User: What is the target?

Model: A metallophosphoesterase from the Bacteroidota/Chlorobiota group, possibly just one domain of it.

User: Here is the target sequence: MRIAIISDIHANLEALTTALEIIEKRDITEIICLGDIVGYGANPNECMELVLRHTSSIVLGNHDEAAVNLAAAEYFNPYARIAAEWTNSILTERNKEILSRSPYLIERHDILFVHASPYQPEWWYYILSPANAQKNFHYFKQSLCFVGHSHVPAVYCEDDRTTVVSKEKRFIVNVGSIGQPRDHVPKLSFGIFDTGTWRYENIRASYDITTAANKIYDAGLPSVLAERLYEGK

And the starting design, an 82-residue minibinder: DEEEEEEFDRSFVEVAEGYAEGQSDILPFDPAEVRRAIARAERRIAAAGGPGASELDRRTVRAGRELLPLVERRQRARRRRR

Structure prediction before any mutation:
Amino acid sequence: MRIAIISDIHANLEALTTALEIIEKRDITEIICLGDIVGYGANPNECMELVLRHTSSIVLGNHDEAAVNLAAAEYFNPYARIAAEWTNSILTERNKEILSRSPYLIERHDILFVHASPYQPEWWYYILSPANAQKNFHYFKQSLCFVGHSHVPAVYCEDDRTTVVSKEKRFIVNVGSIGQPRDHVPKLSFGIFDTGTWRYENIRASYDITTAANKIYDAGLPSVLAERLYEGK
Amino acid sequence: DEEEEEEFDRSFVEVAEGYAEGQSDILPFDPAEVRRAIARAERRIAAAGGPGASELDRRTVRAGRELLPLVERRQRARRRRR
């Protein structure tokens, strides 16, 4: 079966719409969302509703948590905190309830799905290096773990430095961000995984950045949140 | 080991500087690991003398001293909510 793994949508409707159009063409049988559906972007309700039309398998991210419990935003950087407060003010009660009930992890098909890290998922640790990943292999038993949170796609092998996913070894895979790439490539990112062949593909595509950015300006959110979309930051 | 320590320091500096610039959302670090990174970098700077000190070590000390209080406050705040 073919699984699409989407993450860090950050209320970017244009990027999400483009990603789902690609997914519709790729013979996908299951979509799993690693969280941060909201935060930073201008379309939190629209992104929630669009994701829910495609899957109920949603992992909680740190911006999702903050949007429904503003105490969690207390130590966010100032731009992230402003975005979380605005998102909380505009989310419907139904969408807040759905996020509030979302789990920190999902286990399926000998795979772990988690927003940030298998090690203490609720602390939102980043996995940014092989050393970060190495620590985390001790905290799950599955052959494969998908993460997001850093917005930087990567493949980490337990045993060596290979980036080719295979069933014979254990991996942590970051699928990157649909709505806010941070690897200096201003293209959406998500993953496709085939459980039959045990093959992973990172998908990158251009999207309508101008419309997404203009909506951020129009919402009165900090302009840096719009401007950085053009740079993949 | 030394490779793991260097990778921690690089990751910490990347996130910490990104936080200051408004890109990294949070500072999700164990305060003890941050304190150890600062101490390691300070020792290497002292041993190297001024011109011999690495840029990574200087950035580790600068970012660590500035942001360690926030790292500590965040950890305490998360523990209270658990």
């Amino acid at each position: 079966m073919r699984i699409a793994i989407i993450s860090d949508i950050h209320a970017n409707l244009e990027a999400l719409t483009t990603a789902l159009e690609i997914i519709e063409k790729r013979d996908i049988t299951e979509i799993i969302c690693l969280g941060d559906i909201v935060g930073y972007g201008a379309n939190p309700n629209e992104c929630m509703e669009l994701v829910l039309r495609h899957t109920s398998s949603i992992v909680l991210g740190n911006h999702d948590e903050a949007a429904v419990n503003l105490a969690a935003a207390e130590y966010f950087n100032p731009y992230a905190r402003i975005a979380a407060e605005w998102t909380n003010s505009i989310l419907t009660e139904r969408n807040k309830e759905i996020l509030s009930r979302s789990p920190y992890l999902i286990e399926r098909h000998d795979i772990l799905f988690v927003h940030a890290s298998p090690y203490q998922p609720e602390w939102w640790y980043y996995i940014l290096s092989p050393a970060n990943a190495q620590k985390n292999f001790h905290y799950f038993k599955q052959s494969l773990c998908f993460v997001g949170h850093s917005h930087v796609p990567a493949v980490y092998c337990e045993d060596d430095r290979t980036t080719v996913v295979s069933k014979e070894k254990r991996f942590i895979v970051n699928v990157g961000s649909i709505g806010q790439p941070r690897d200096h490539v201003p293209k959406l990112s998500f993953g496709i995984f085939d459980t039959g062949t045990w093959r992973y593909e990172n998908i990158r595509a251009s999207y309508d950045i101008t419309t997404a950015a203009n909506k951020i300006y129009d919402a009165g959110l900090p302009s840096v949140l719009a401007e950085r979309l053009y740079e993949g930051k | 080991d030394e490779e793991e320590e260097e990778e921690f320091d690089r990751s910490f500096v990347e996130v910490a500087e990104g936080y200051a610039e408004g890109q990294s959302d949070i500072l999700p670090f164990d305060p003890a690991e941050v304190r150890r990174a600062i101490a390691r970098a300070e020792r290497r700077i002292a041993a190297a003398g001024g011109p011999g000190a690495s840029e990574l070590d200087r950035r580790t000390v600068r970012a660590g001293r500035e942001l360690l209080p926030l790292v500590e406050r965040r950890q305490r705040a998360r523990r209270r909510r658990r």

Where does it sit?

Model: On a surface of helices and loops rich in aromatics, including the target's Y75, F76 and W123 through Y126. The binder meets it with helix 1, the following loop and helix 3. All structures and binding effects here are computed, not measured.

User: Binder Q23, in the loop, lies against target K233 and hydrogen-bonds to R182 through its backbone. E33, in helix 2, grazes target K135. Is binding lost with Q23T plus E33D?

Model: No, a gain is predicted, and this becomes the parent sequence. T23 keeps the backbone bond but leaves K233, D33 has no lasting contact, and binder D25 gains a salt bridge to R182. Branched threonine may steady the loop, but the mutations' effects can't be separated.

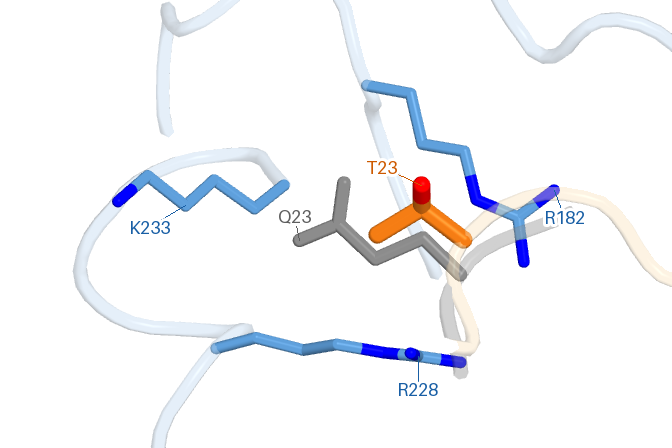
Q23T near target R182, R228 and K233, with the old side chain gray, the new one orange and target residues blue. The close-ups each come from a single predicted structure, whose polar contacts are dashed; the description keeps to bonds found in a majority of the models.

User: Binder I26, in the loop, rests on target F76 and W124. Does I26A make it bind better?

Model: No, predicted binding is far worse, so the parent sequence stays. A26 touches only F76, binder D25 loses its backbone bond to target Y126, and helix 1's contacts shift. Alanine is probably too small to brace the loop against these aromatics.

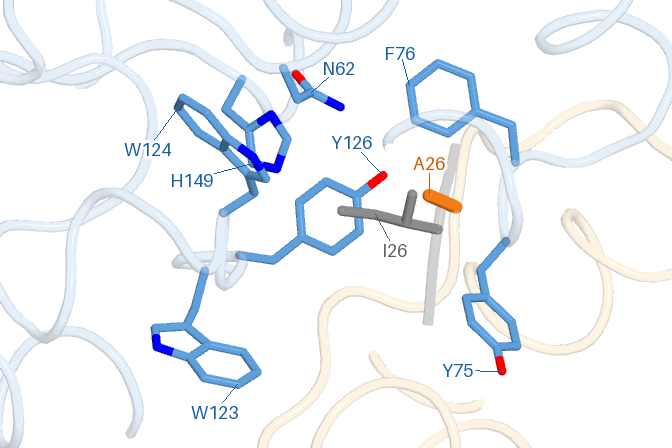
I26A with target F76, W124 and their neighbours.

User: Binder D25, in the loop, hydrogen-bonds to target Y40, N62, H63, N77 and Y126 and pairs with R182, close to the like-charged D36. R79, in helix 3, lies on target W123. Is D25E with R79K a gain or a loss?

Model: Seemingly a loss in the predictions, so neither is kept. K79 still lies on W123. E25 avoids D36 and reaches A80, but gives up N62. The longer acid may fit poorly, though this variant alone can't assign blame.

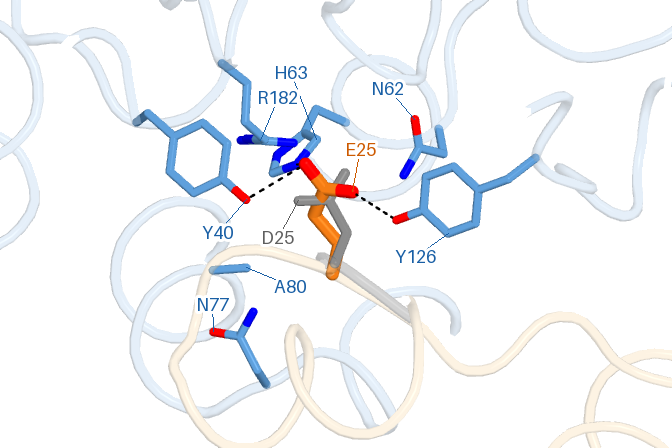
D25E among target Y40, N62, H63 and R182.

User: Binder S11, in helix 1, only brushes target S129 and N132. Does S11H reduce affinity?

Model: No, it raises predicted affinity, and H11 joins the parent sequence. It nestles against target Y126, L128 and N132 and hydrogen-bonds to N132, while binder E14 gains contact with L128. A polar ring likely fills space that serine leaves empty, outweighing losses such as D25's salt bridge to R182.

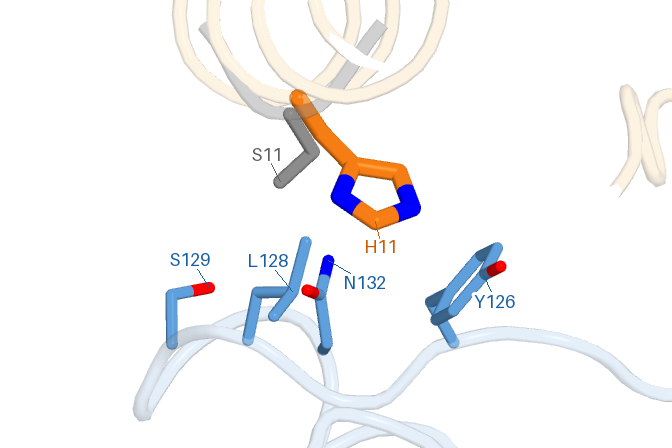
S11H beside target Y126, L128, S129 and N132.

User: Binder D25 still bonds to target Y40, N62 and H63, near D36. Is binding lost with D25E alone?

Model: Yes, predicted binding declines, and D25 stays. E25 restores the R182 salt bridge and adds a side-chain bond to Y126, but again loses N62. This polar pocket seems to suit aspartate's shorter reach, even with another acid nearby.

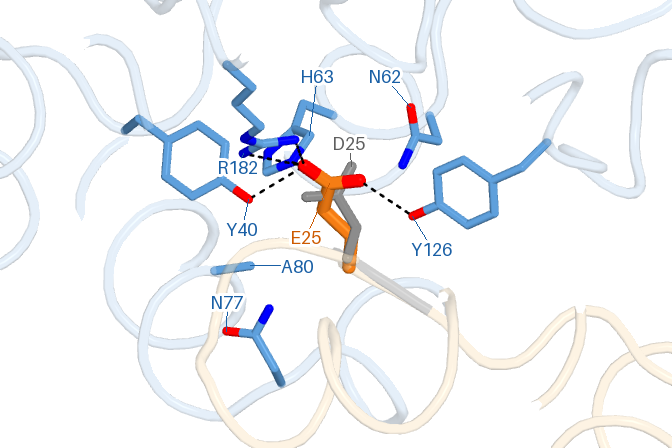
D25E with target Y40, N62, H63, Y126 and R182.

User: Binder D33, in helix 2, has no lasting target contact. Does reverting it, D33E, improve binding?

Model: No, predicted binding stays about the same, and D33 remains. E33 makes no stable contact either, which suggests that Q23T supplied the earlier gain.

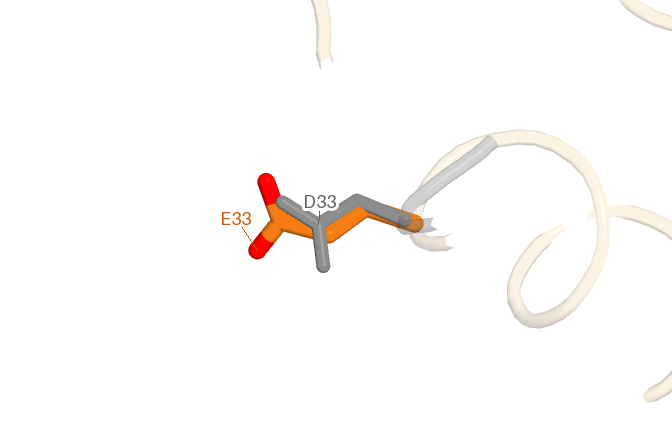
D33E, with no target residue close enough to draw.

User: Binder Y19, in helix 1, sits against target F76 and N77 and hydrogen-bonds to the backbone of Y75 and F76. Is Y19F a gain or a loss?

Model: A wash in the predictions, so the parent sequence stands. F19 loses the hydrogen bonds but keeps the packing, so the hydroxyl appears dispensable.

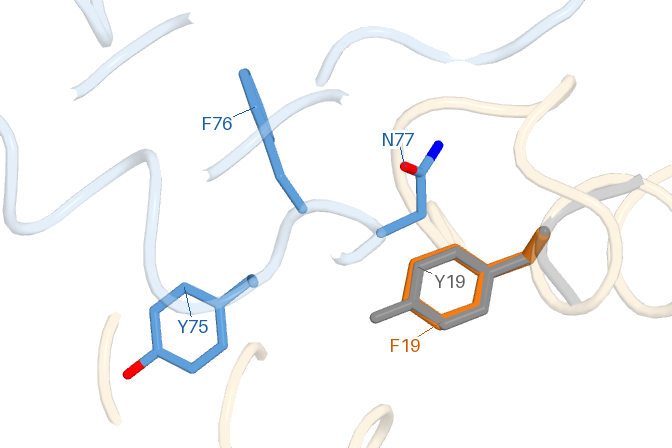
Y19F against target Y75, F76 and N77.

User: Binder D33 and I38, both in helix 2, have no persistent target contact. Does D33E with I38V reduce affinity?

Model: No, predicted affinity is essentially unchanged, and neither is kept. Binder R82 loses a salt bridge to target E122, but both new residues stay off the interface, probably explaining the tolerance.

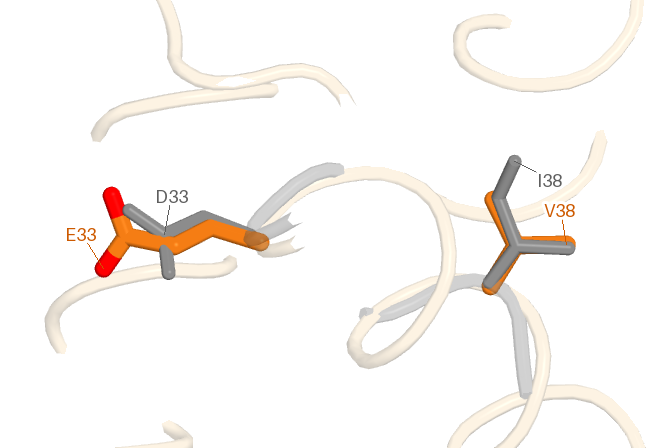
D33E and I38V, with no target residue close enough to draw.

User: Binder R81, near the end of helix 3, touches target A71 and A72 and bonds to A71's backbone. Is binding lost with R81P?

Model: No, it's predicted to be preserved, and the parent sequence is unchanged. P81 leaves the target, and binder R82 lets go of E122 and W123. The tip probably contributes little, and a helix-breaking proline has little to disrupt there.

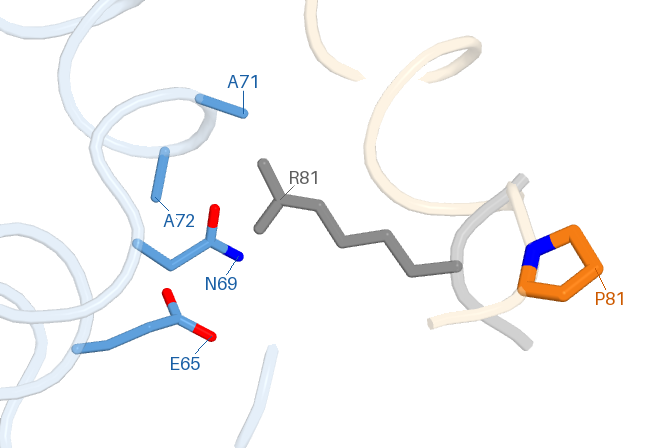
R81P near target E65, N69, A71 and A72.

User: Binder E7, in helix 1, touches target A131, and I26 rests on F76 and W124. Does E7D with I26V bind better?

Model: No, the prediction is about level, so neither carries forward. D7 keeps A131, binder T23 gains packing on R182, and Q75 and R82 lose contacts. V26 touches only F76, as alanine did, so losing W124 can't alone explain alanine's drop. Valine may retain enough branched bulk to support the loop.

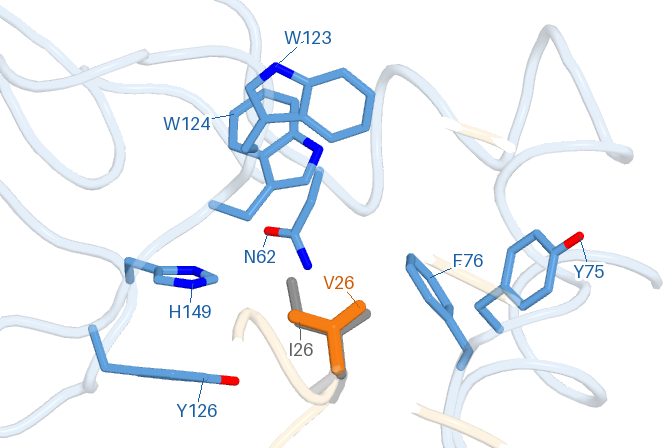
I26V with target F76, W124 and surrounding residues.

User: Binder S24, in the loop, touches target Y126 and bonds to N77 through its backbone. Is S24A a gain or a loss?

Model: Seemingly neither in the predictions, and S24 stays. Alanine keeps both interactions, presumably because neither needs the hydroxyl.

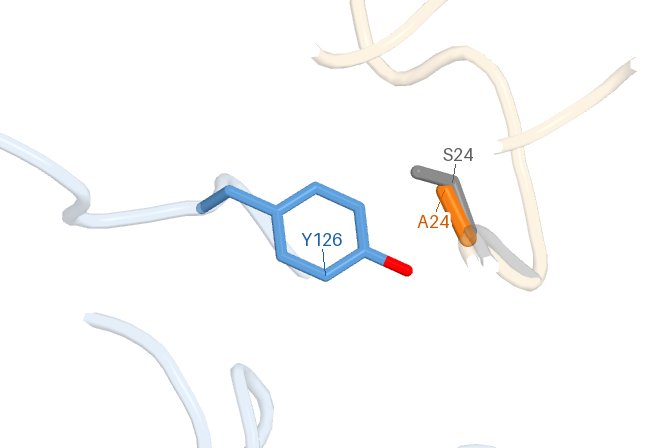
S24A beside target Y126.

User: Binder E14, in helix 1, leans on target L128. Does E14L reduce affinity?

Model: No, modelled affinity holds level, and E14 is retained. L14 leans on L128 too. Glutamate's carbon stem may already provide what this contact can offer.

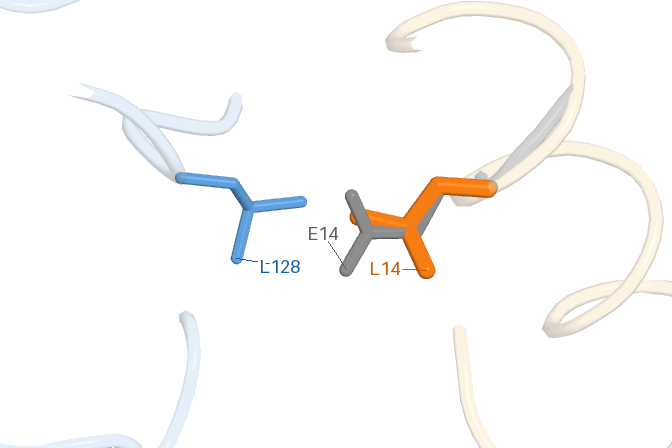
E14L beside target L128.

User: Binder D25 bonds into the target's Y40, N62 and H63 pocket, and R79 lies on W123. Is binding lost with D25L plus R79E?

Model: Yes, predicted binding falls sharply, and both are dropped. The binder can't be placed reliably, so its contacts are unknown. Leucine's side chain can't hydrogen-bond in that pocket, a plausible cause, but the charge reversal at 79 may contribute.

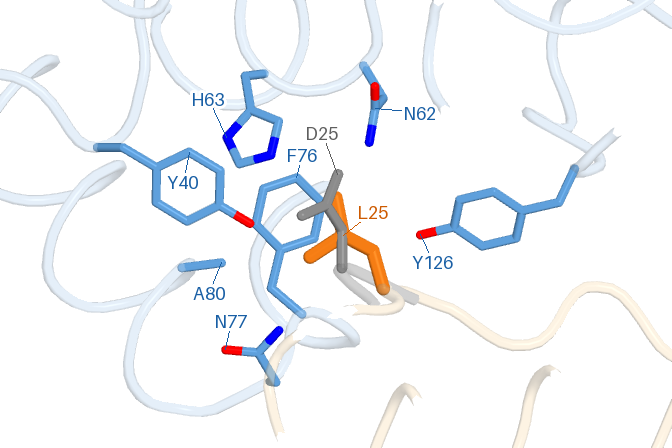
D25L with target Y40, N62, H63 and N77.

User: Binder H11 sits against target Y126, L128 and N132, bonding to N132, and E14 leans on L128. Does H11F with E14R bind better?

Model: No, it's predicted to bind far worse, so the parent sequence stays. Both keep their packing partners, but F11 can't hydrogen-bond to N132. That loss, the charge reversal at 14, or both could be responsible, and the contacts don't fully explain so large a drop.

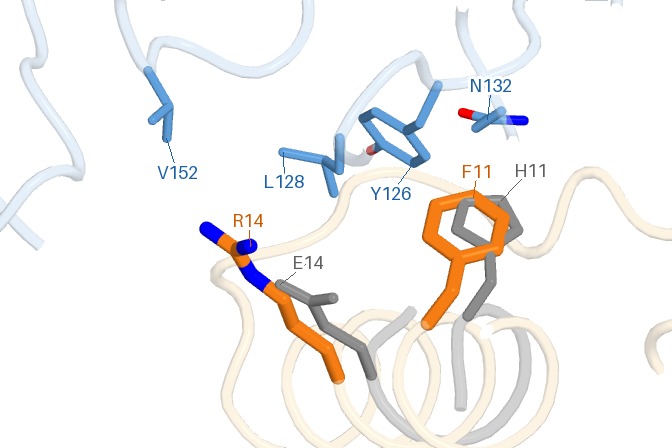
H11F and E14R near target Y126, L128, N132 and V152.

User: Binder D30, in the loop, and A63, in helix 3, make no lasting target contact. Is D30E with A63Y a gain or a loss?

Model: Computed binding comes out about even, and neither is adopted. E30 just skims target Y125 and Y63 stays clear, so the added bulk probably has little to engage.

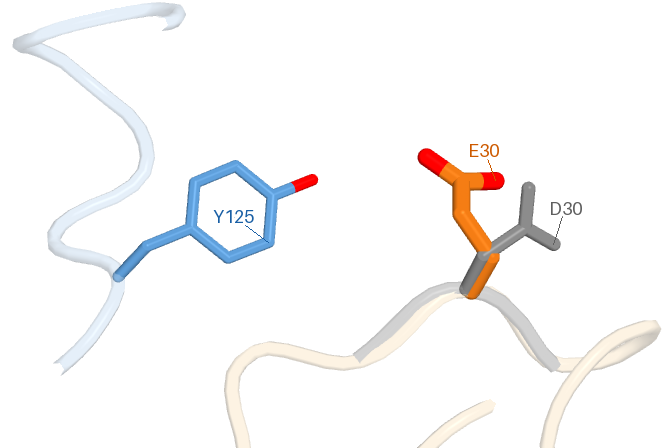
D30E near target Y125.

User: Binder R78, in helix 3, forms a salt bridge with target E65, bonds to E122's backbone and lies on W123. Does R78H reduce affinity?

Model: No, predicted affinity stays much as it is, and R78 remains. H78 keeps E122 and W123 but loses E65, while binder R82 leaves W123. The salt bridge seems expendable, perhaps because water competes for it.

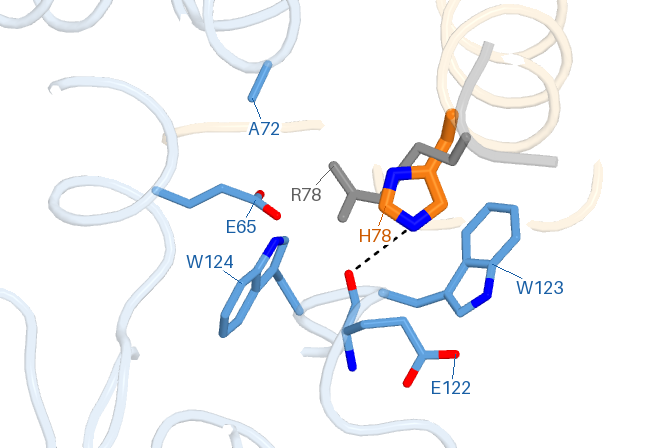
R78H near target E65, E122 and W123.

User: Which design is best overall?

Model: The one carrying S11H, Q23T and E33D. It has a confidently modelled interface and is predicted to bind far better than the starting design.

Its sequence is: DEEEEEEFDRHFVEVAEGYAEGTSDILPFDPADVRRAIARAERRIAAAGGPGASELDRRTVRAGRELLPLVERRQRARRRRR

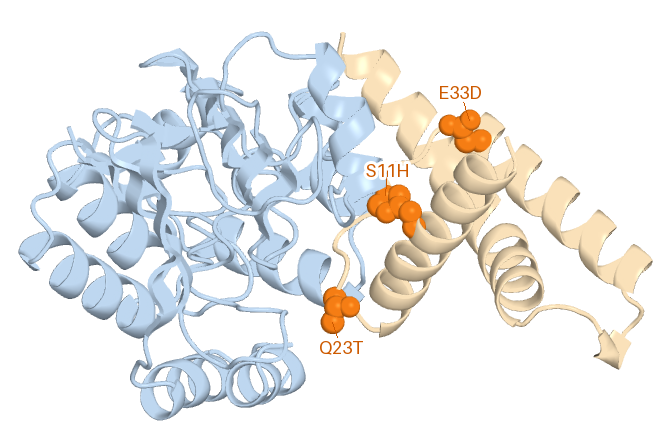
The final complex, with the target pale blue, the binder pale orange and the side chains that differ from the start as orange spheres.

User: What does this target want from a binder?

Model: The predictions favor a closely fitted loop, with aspartate at binder position 25 bonding to target Y40, N62 and H63, and a branched hydrophobic residue at 26 against F76. Threonine seems preferred over glutamine at 23, and serine or alanine serves at 24.

In helix 1, they favor histidine at 11, where it both packs and bonds to target N132. Either tyrosine or phenylalanine suits 19, and glutamate or leucine suits 14. Helix 3 covers target Y75 and W123, but tolerates changes at 78 and 81, as helix 2 does at 33 and 38.

They argue against lengthening D25 or shrinking I26 to alanine. D25L with R79E and H11F with E14R are also best avoided. Each pair strips a side chain of its hydrogen bonds and reverses a charge, and the predictions don't separate those effects.